The binder covers a patch of Spt5, a transcription elongation factor from Candidatus Pacearchaeota, where a largely acidic helix runs into a loop and a short strand. The binder is a nanobody, and residues are numbered sequentially along each chain rather than by an antibody scheme.

Target sequence: MIFVVKVTTNKEERALDVIASTILRKGINIYAIAKPKGLRGYIILESEDRESAEEACFGLPYVKGIIGKTISYEEVKNMVEHNIETVSIEQDDIIEILTEPFKKEKAKVLRIDKQKGEVVVSLLGAVVQIPVTIKIENVKVIRRGNEQEENSDEEMK

Starting nanobody: QVQLVESGGGLVQAGGSLRLSCAASESTFSIYAMGWFRQAPGPEREFVATITSTGKFTYYRNSVKGRFTISRDNAKNTVYLQMNNMKPEDTAVYYCAAADGDNWLFDGPDEYWGQGTQVTVSS

Modelled complex:
């Protein structure tokens, strides 16, 4: 089973190191752990079951929890190897996510952090509504927001 | 949406025991981390205990560790707090909480809270 672990944004490498050290120290049967390129605040962990994933992650600094939805091996594979397209993004735009674990999912833009090159989105097709922070280069705008606006900053990064 | 209803509060003598229950209305209860918080007369609600979505891992406020036990029954959509060797400082309104995405730190945007149940420990 493949899990998405929620970690403190910008502490992904630190969280990965602490989780990896815990796995080795406790001898937990974790098959793989990775930081996906372009997905901030999350890491990927593969284990036999959710209990093993919790044992590897529970109580560690920078680790917030494990998302309830699991992802497929193909989703993980594509996420590691994905090339990024840069687009102009505005609040309330409908976007398609280009990276796993949410590849091809549609989402609504909640806010944009231009300094970090990130966007916070809300998944439209999910049973559980989860705000997700994604690098701007990992999304594709498929529909402008509900309001017609002149965008003087179309060339934004 | 998750609705949470606490029960089992009341008056107990110092050194006594109470068991709180929290029933959840959500069929996906098994994906939530669950917790107990309390608010005494005063400024803030304080953390008491948390349990992961599987129920395998728990964490406690130091002042209750060894006296309180959090547990859950995912088949009944219920979380429990067994409170033993109670002290007057345990007097508070106790709140059940759920954090979507098994966010056992309760520092995410999707937290749900019950209405609270009063616990009073007489000296």
């Amino acid at each position: 089973m493949i899990f998405v672990v929620k970690v403190t944004t910008n502490k992904e490498e630190r969280a990965l190191d602490v989780i990896a050290s815990t796995i080795l120290r406790k001898g937990i049967n974790i098959y793989a752990i990775a930081k996906p390129k372009g997905l901030r605040g999350y890491i990927i962990l593969e284990s036999e079951d959710r209990e093993s994933a919790e044992e590897a992650c529970f109580g560690l600094p920078y680790v917030k929890g494990i998302i309830g939805k699991t992802i497929s091996y193909e989703e993980v594979k594509n996420m590691v190897e994905h090339n990024i397209e840069t687009v102009s993004i505005e609040q309330d735009d409908i976007i398609e996510i280009l990276t796993e674990p949410f590849k091809k999912e549609k989402a609504k833009v909640l806010r944009i952090d231009k300094q970090k090159g990130e966007v916070v989105v809300s998944l439209l097709g999910a049973v559980v509504q989860i705000p997700v922070t994604i690098k701007i280069e990992n999304v594709k705008v498929i529909r402008r927001g509900n309001e017609q606006e002149e965008n003087s900053d179309e060339e934004m990064k | 949406q998750v609705q949470l209803v606490e029960s089992g509060g009341g008056l107990v003598q110092a050194g006594g025991s109470l068991r709180l229950s929290c029933a959840a209305s959500e069929s996906t209860f098994s994906i939530y981390a669950m917790g107990w918080f309390r608010q005494a007369p005063g400024p803030e609600r304080e953390f008491v205990a948390t349990i992961t979505s599987t129920g395998k891992f728990t964490y406690y406020r130091n002042s209750v560790k060894g006296r309180f036990t959090i547990s859950r029954d995912n088949a009944k959509n219920t979380v429990y707090l067994q409170m033993n060797n109670m002290k007057p400082e345990d007097t508070a309104v106790y709140y059940c909480a759920a954090a979507d995405g098994d966010n056992w730190l309760f520092d995410g945007p999707d937290e749900y809270w019950g209405q609270g149940t009063q616990v009073t420990v007489s000296s």

The target's helix carries R50, E51, E54, E55 and C57, the loop begins at F58, and the strand spans K64 to I66. The nanobody's CDR2 faces the helix, while CDR3 reaches the strand. All structures here are computer models, and every binding outcome is a prediction drawn from them, not a measurement. Each variant mutates the best design so far, initially the starting nanobody.

Does the variant with F57→Y and D110→Y enhance binding? No, it is predicted to reduce it. In CDR2, F57 rests against the target's E54, E55 and F58, while D110 in CDR3 has no lasting contact. The variant cannot be placed reliably on the target, and either tyrosine could be responsible.

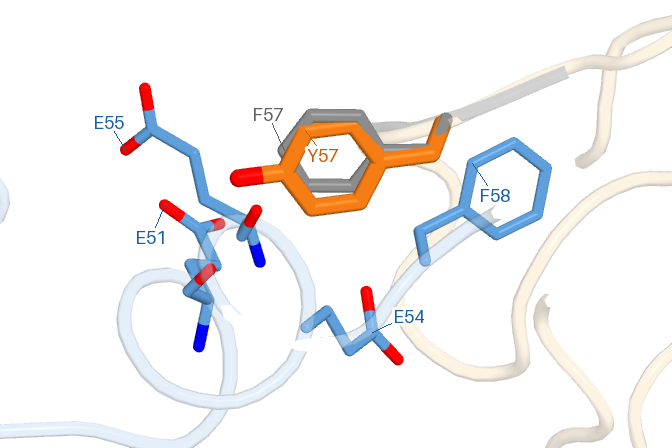
F57→Y overlaid on the earlier pose, with the old side chain gray, the new one orange and target residues E51, E54, E55 and F58 blue. The close-ups each come from a single predicted structure, whose polar contacts are dashed; the text counts only contacts that most of the models share.

Is the effect of D102→T with D110→S on affinity positive, negative or null? Negative, by prediction. CDR3's D102 lies near the target's like-charged E54, so a neutral replacement might seem helpful. Yet the pair yields no dependable complex, which the contacts do not explain.

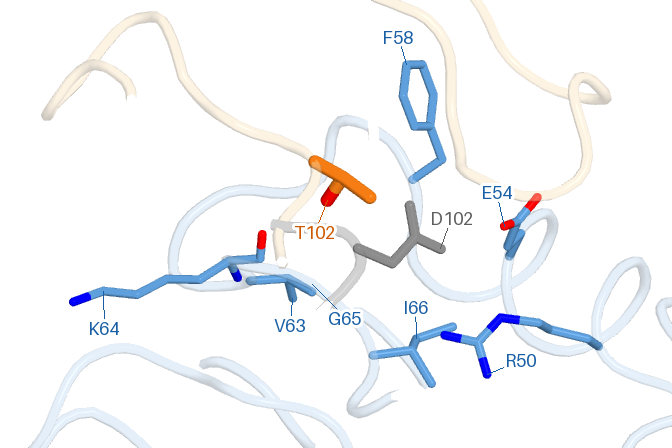
D102→T overlaid on the earlier pose, near target R50, E54, F58 and I66.

Do T52→Y and K56→Y compromise binding? Yes, they are predicted to. In CDR2, T52 hydrogen-bonds to the target's E54 and touches F58, and K56 forms a salt bridge with target E51. The variant has no convincing binding position, perhaps because of crowding, the lost positive charge, or both.

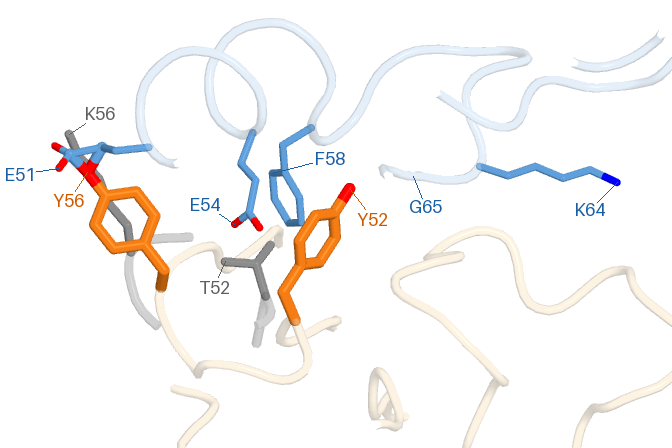
T52→Y and K56→Y beside target E51, E54 and F58.

What would you predict for complex formation with G101→A? It is predicted to be disfavored. This CDR3 glycine only grazes the target's I66, I67 and G68, yet one added methyl group leaves the complex uncertain. The loop may need glycine's small size or backbone freedom here.

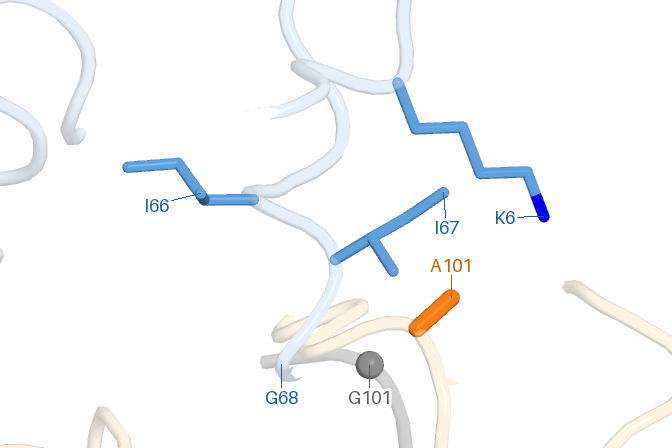
G101→A near target I66, I67 and G68.

With T54→E, is binding tightened or loosened? Loosened, the model suggests. The binder's T54 sits in CDR2 against target R50, E51 and E54, hydrogen-bonding to the last. No trustworthy arrangement emerges with glutamate, plausibly because it brings negative charge next to two acidic residues.

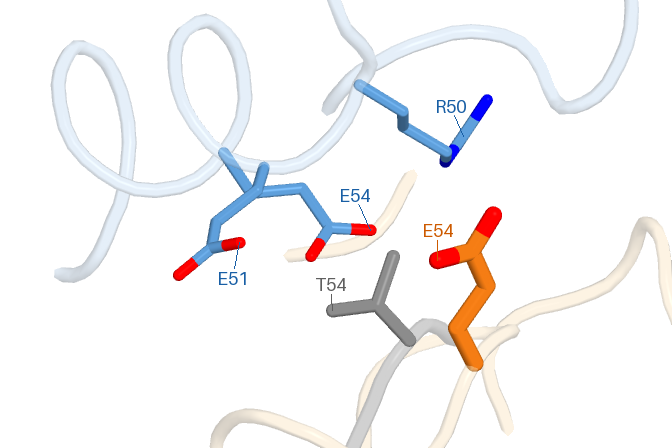
Binder T54→E beside target R50, E51 and E54.

Does the variant with T52→S and S53→G enhance binding? No, weaker binding is expected. Both original CDR2 residues hydrogen-bond to the target's E54, and S53 also bonds to R50. The trimmed loop finds no clear seat. Lost packing or added flexibility could contribute, but the mutations cannot be judged separately.

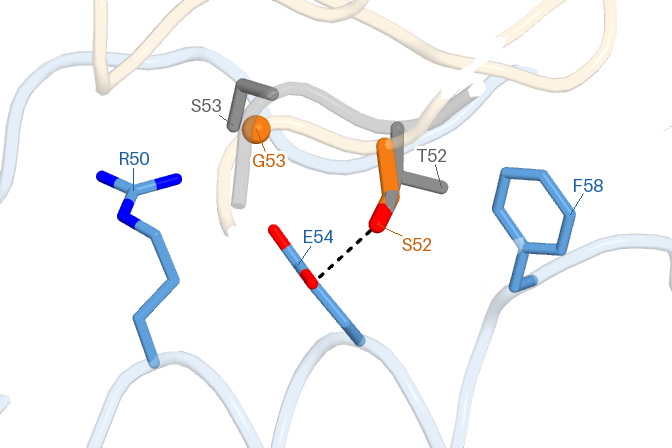
T52→S and S53→G with target R50, E54 and F58.

Is the effect of T54→E with W104→F positive, negative or null? The predicted effect on affinity is negative. CDR3's W104 spreads across target C57, F58 and K64 to I66, with a backbone hydrogen bond to K64. The variant's placement is unreliable, but T54→E does that alone, so little is learned about the smaller ring.

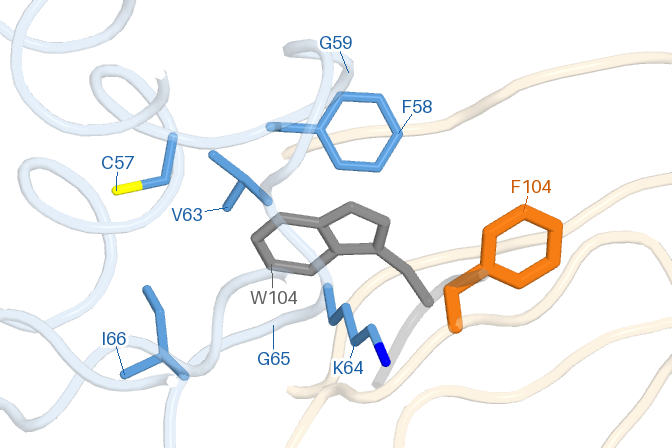
W104→F overlaid on the earlier pose, beside target C57, F58, K64, G65 and I66.

Does G101→P compromise binding? Yes, according to the prediction. Glycine's light touch on target I66 to G68 gives way to an unresolved complex. Proline adds bulk and restricts the backbone, so this fits the reading suggested by alanine.

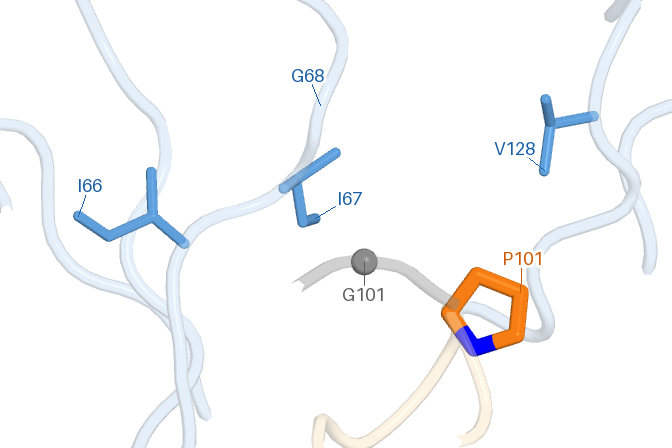
G101→P overlaid on the earlier pose, near target I66, I67 and G68.

How should D100→I with D102→I affect complex formation? It is predicted to be disfavored. Of these CDR3 aspartates, D100 has no consistent partner and D102 lies near target E54. With both replaced by branched hydrophobic residues, no credible fit appears, and the contacts do not say why.

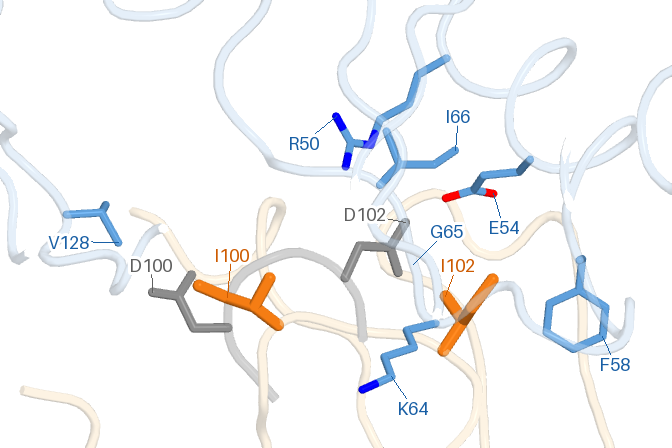
D100→I and D102→I overlaid on the earlier pose, near target R50, E54, F58 and I66.

With D100→R and N103→E, is binding tightened or loosened? Loosened, by the look of the model. In CDR3, D100 makes no regular contact, and N103 just brushes target K6, K64 and G65. Glutamate might seem suited to those lysines, but the variant has no well-defined position, and neither mutation can be singled out.

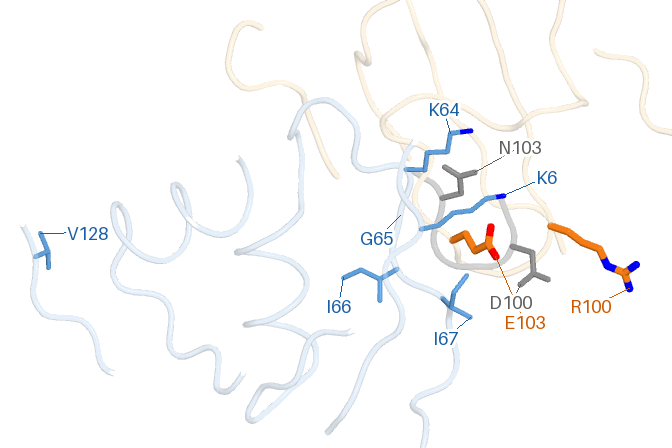
D100→R and N103→E near target K6, K64, G65 and I67.

Does D100→N enhance binding? No, predicted binding is essentially unaltered. Neither the aspartate nor the similarly shaped asparagine keeps hold of the target, so the charge seems dispensable at this stage. The starting nanobody remains the best design so far.

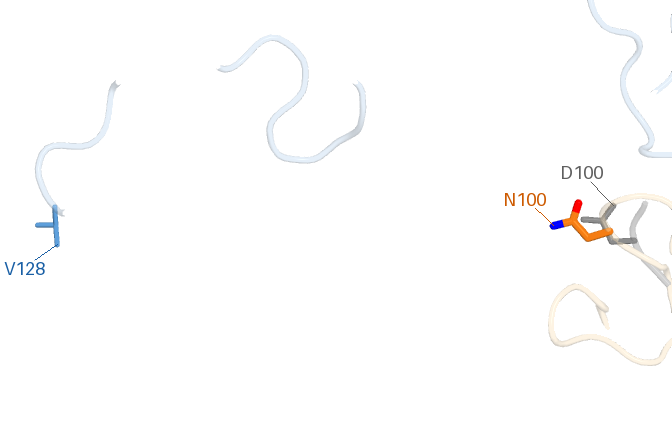
D100→N with target V128.

Is the effect of G101→D on affinity positive, negative or null? Negative, as modeled. An aspartate beside target I66 to G68 again leaves the binder's position in doubt. Small, rigid and charged replacements all fare worse, which points to glycine itself being what suits this spot.

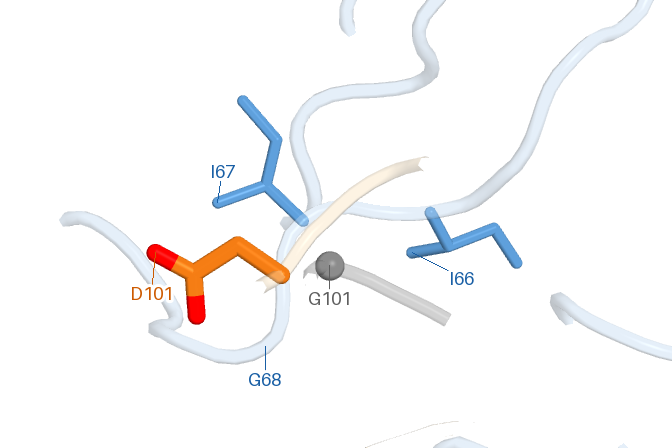
G101→D near target I66, I67 and G68.

Does S53→A compromise binding? No, it is a predicted improvement. Serine hydrogen-bonds to target R50 and E54, whereas alanine keeps a bond to E54 through its backbone. The hydroxyl appears unnecessary, though the contacts do not show why removing it helps. S53→A is carried forward into the best design so far.

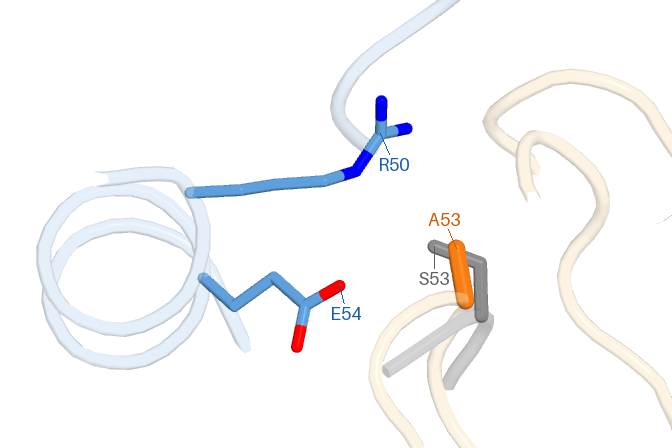
S53→A beside target R50 and E54.

What would you predict for complex formation with I31→T? It is predicted to be about unaffected. In the best design so far, CDR1's I31 leans on target G68 and K69. Threonine, also branched but smaller, retains only G68, suggesting that the K69 contact adds little. I31 stays.

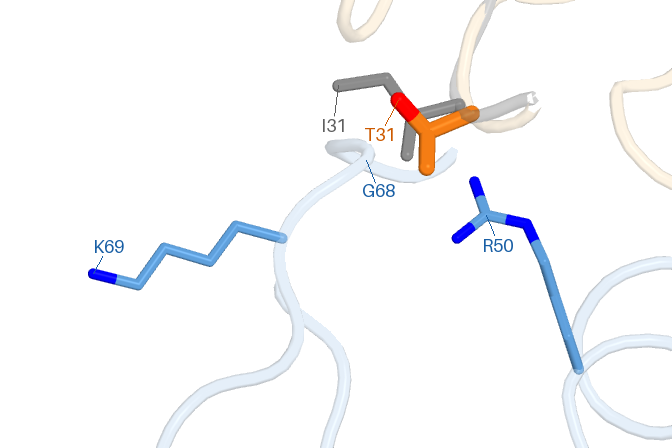
I31→T near target R50, G68 and K69.

With I31→A and D100→S, is binding tightened or loosened? Greatly loosened, in the prediction. I31 meets target G68 and K69, and D100 now lies against target I67. Shortening both leaves no believable complex, possibly because neighboring supports go together, though each mutation's share is unknown.

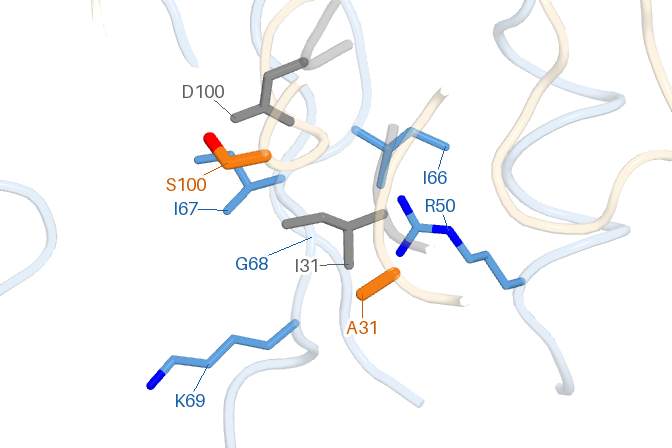
I31→A and D100→S near target R50, I67, G68 and K69.

Does D100→G enhance binding? No, it is expected to reduce it. The aspartate's contact with target I67 disappears, and glycine offers nothing in its place. Given the earlier tolerance of asparagine, having a side chain here may matter more than its charge.

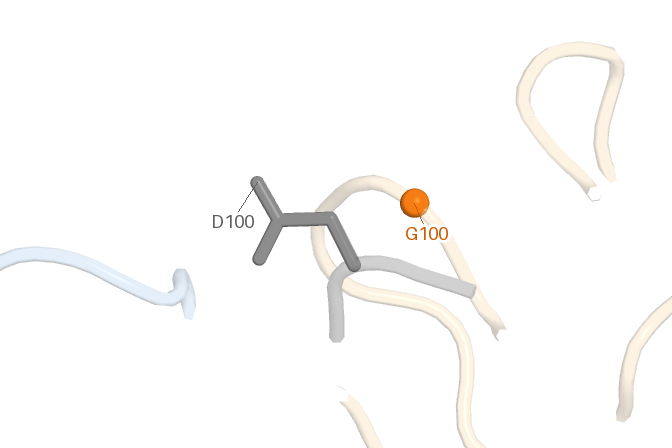
D100→G, with the old binder overlaid on the new pose and no target residue close enough to draw.

Is the effect of L105→R on affinity positive, negative or null? Positive, by prediction. The CDR3 leucine has no persistent contact, but arginine hydrogen-bonds to the backbone of target L60 and V63 and lies along K64. Its long side chain suits reaching backbone oxygens, which may help anchor the loop. The binder's D102 also gains contact with target E54 and I66. L105→R joins S53→A in the best design so far.

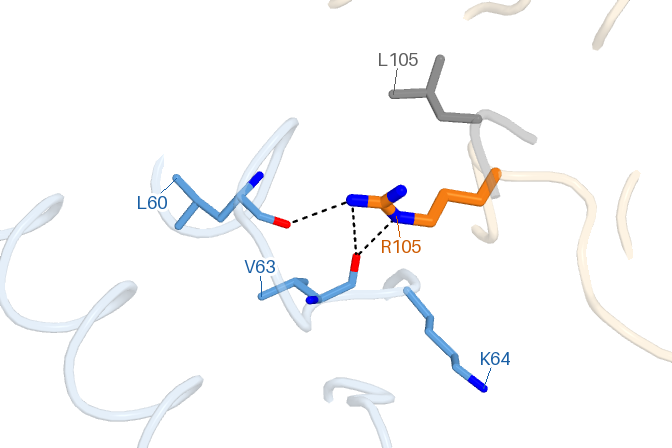
L105→R beside target L60, V63 and K64, with the old binder overlaid on the new pose.

Do A99→G and D102→F compromise binding? No, they bring a large predicted improvement, and both are kept. Position 99 in CDR3 has no stable target contact before or after. D102 has a salt bridge to target R50, touches E54 and I66, and bonds backbone to backbone with I66, but remains near E54's negative charge. Phenylalanine gives up the salt bridge, covers target E54, C57, F58, G65 and I66, and makes its backbone bond with K64.

The binder shifts as well. Its W104 leaves target C57, F58 and G65, while its I31, Y59 and D100 gain contact with target R50, F58 and I67, respectively. The new ring seems to take over tryptophan's largely nonpolar site while removing a charge repulsion. G99 may let the loop rearrange, and neither mutation is tested alone.

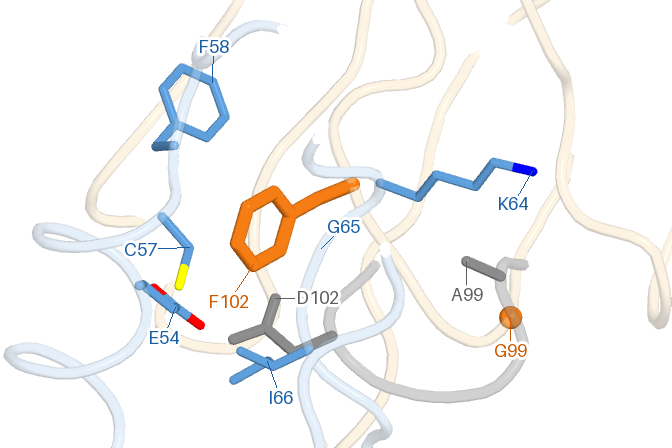
A99→G and D102→F by target E54, C57, F58, K64, G65 and I66, with the old binder overlaid on the new pose.

The best design overall carries S53→A, A99→G, D102→F and L105→R. It has a confidently modeled interface and is predicted to bind far better than the starting nanobody.

Final nanobody: QVQLVESGGGLVQAGGSLRLSCAASESTFSIYAMGWFRQAPGPEREFVATITATGKFTYYRNSVKGRFTISRDNAKNTVYLQMNNMKPEDTAVYYCAAGDGFNWRFDGPDEYWGQGTQVTVSS

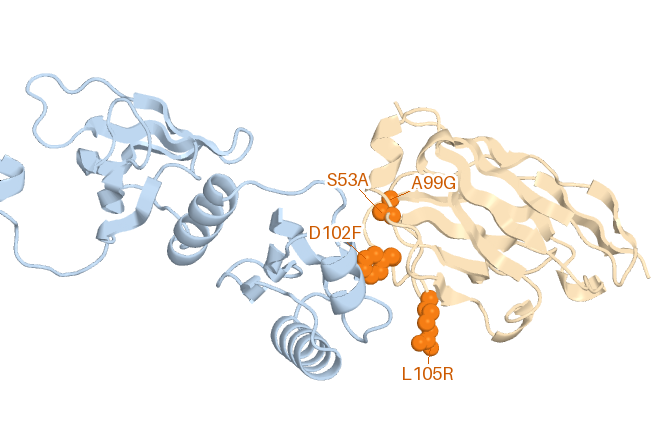
The final complex, with the target pale blue, the binder pale orange and the mutated side chains as orange spheres.

On the target's helix, the predictions favor compact CDR2 residues that donate hydrogen bonds to E54: threonines at binder positions 52 and 54, and alanine's backbone at 53. Binder K56 lies against target E51, and the rings of binder F57 and Y59 meet target F58.

The target's patch of C57, F58, G65 and I66 appears to want an aromatic ring, supplied by binder F102 in a loop that also carries G99. Around it, the models favor hydrogen bonds to the target's backbone: binder G101 to I66, D100 to G68, and N103 to C57, G59, V63 and K64. Binder I31 touches target R50 and G68, and binder D110 forms a salt bridge with target K6. Arginine at 105 is favored when introduced, although neither it nor W104 is among the final model's steady contacts.

The predictions argue against glutamate at binder position 54, against replacing G101, and against stripping the side chain from position 100. Enlarging 52 and 56 together also fares poorly, as does shrinking 31 and 100 together, though these warnings apply only to the pairs.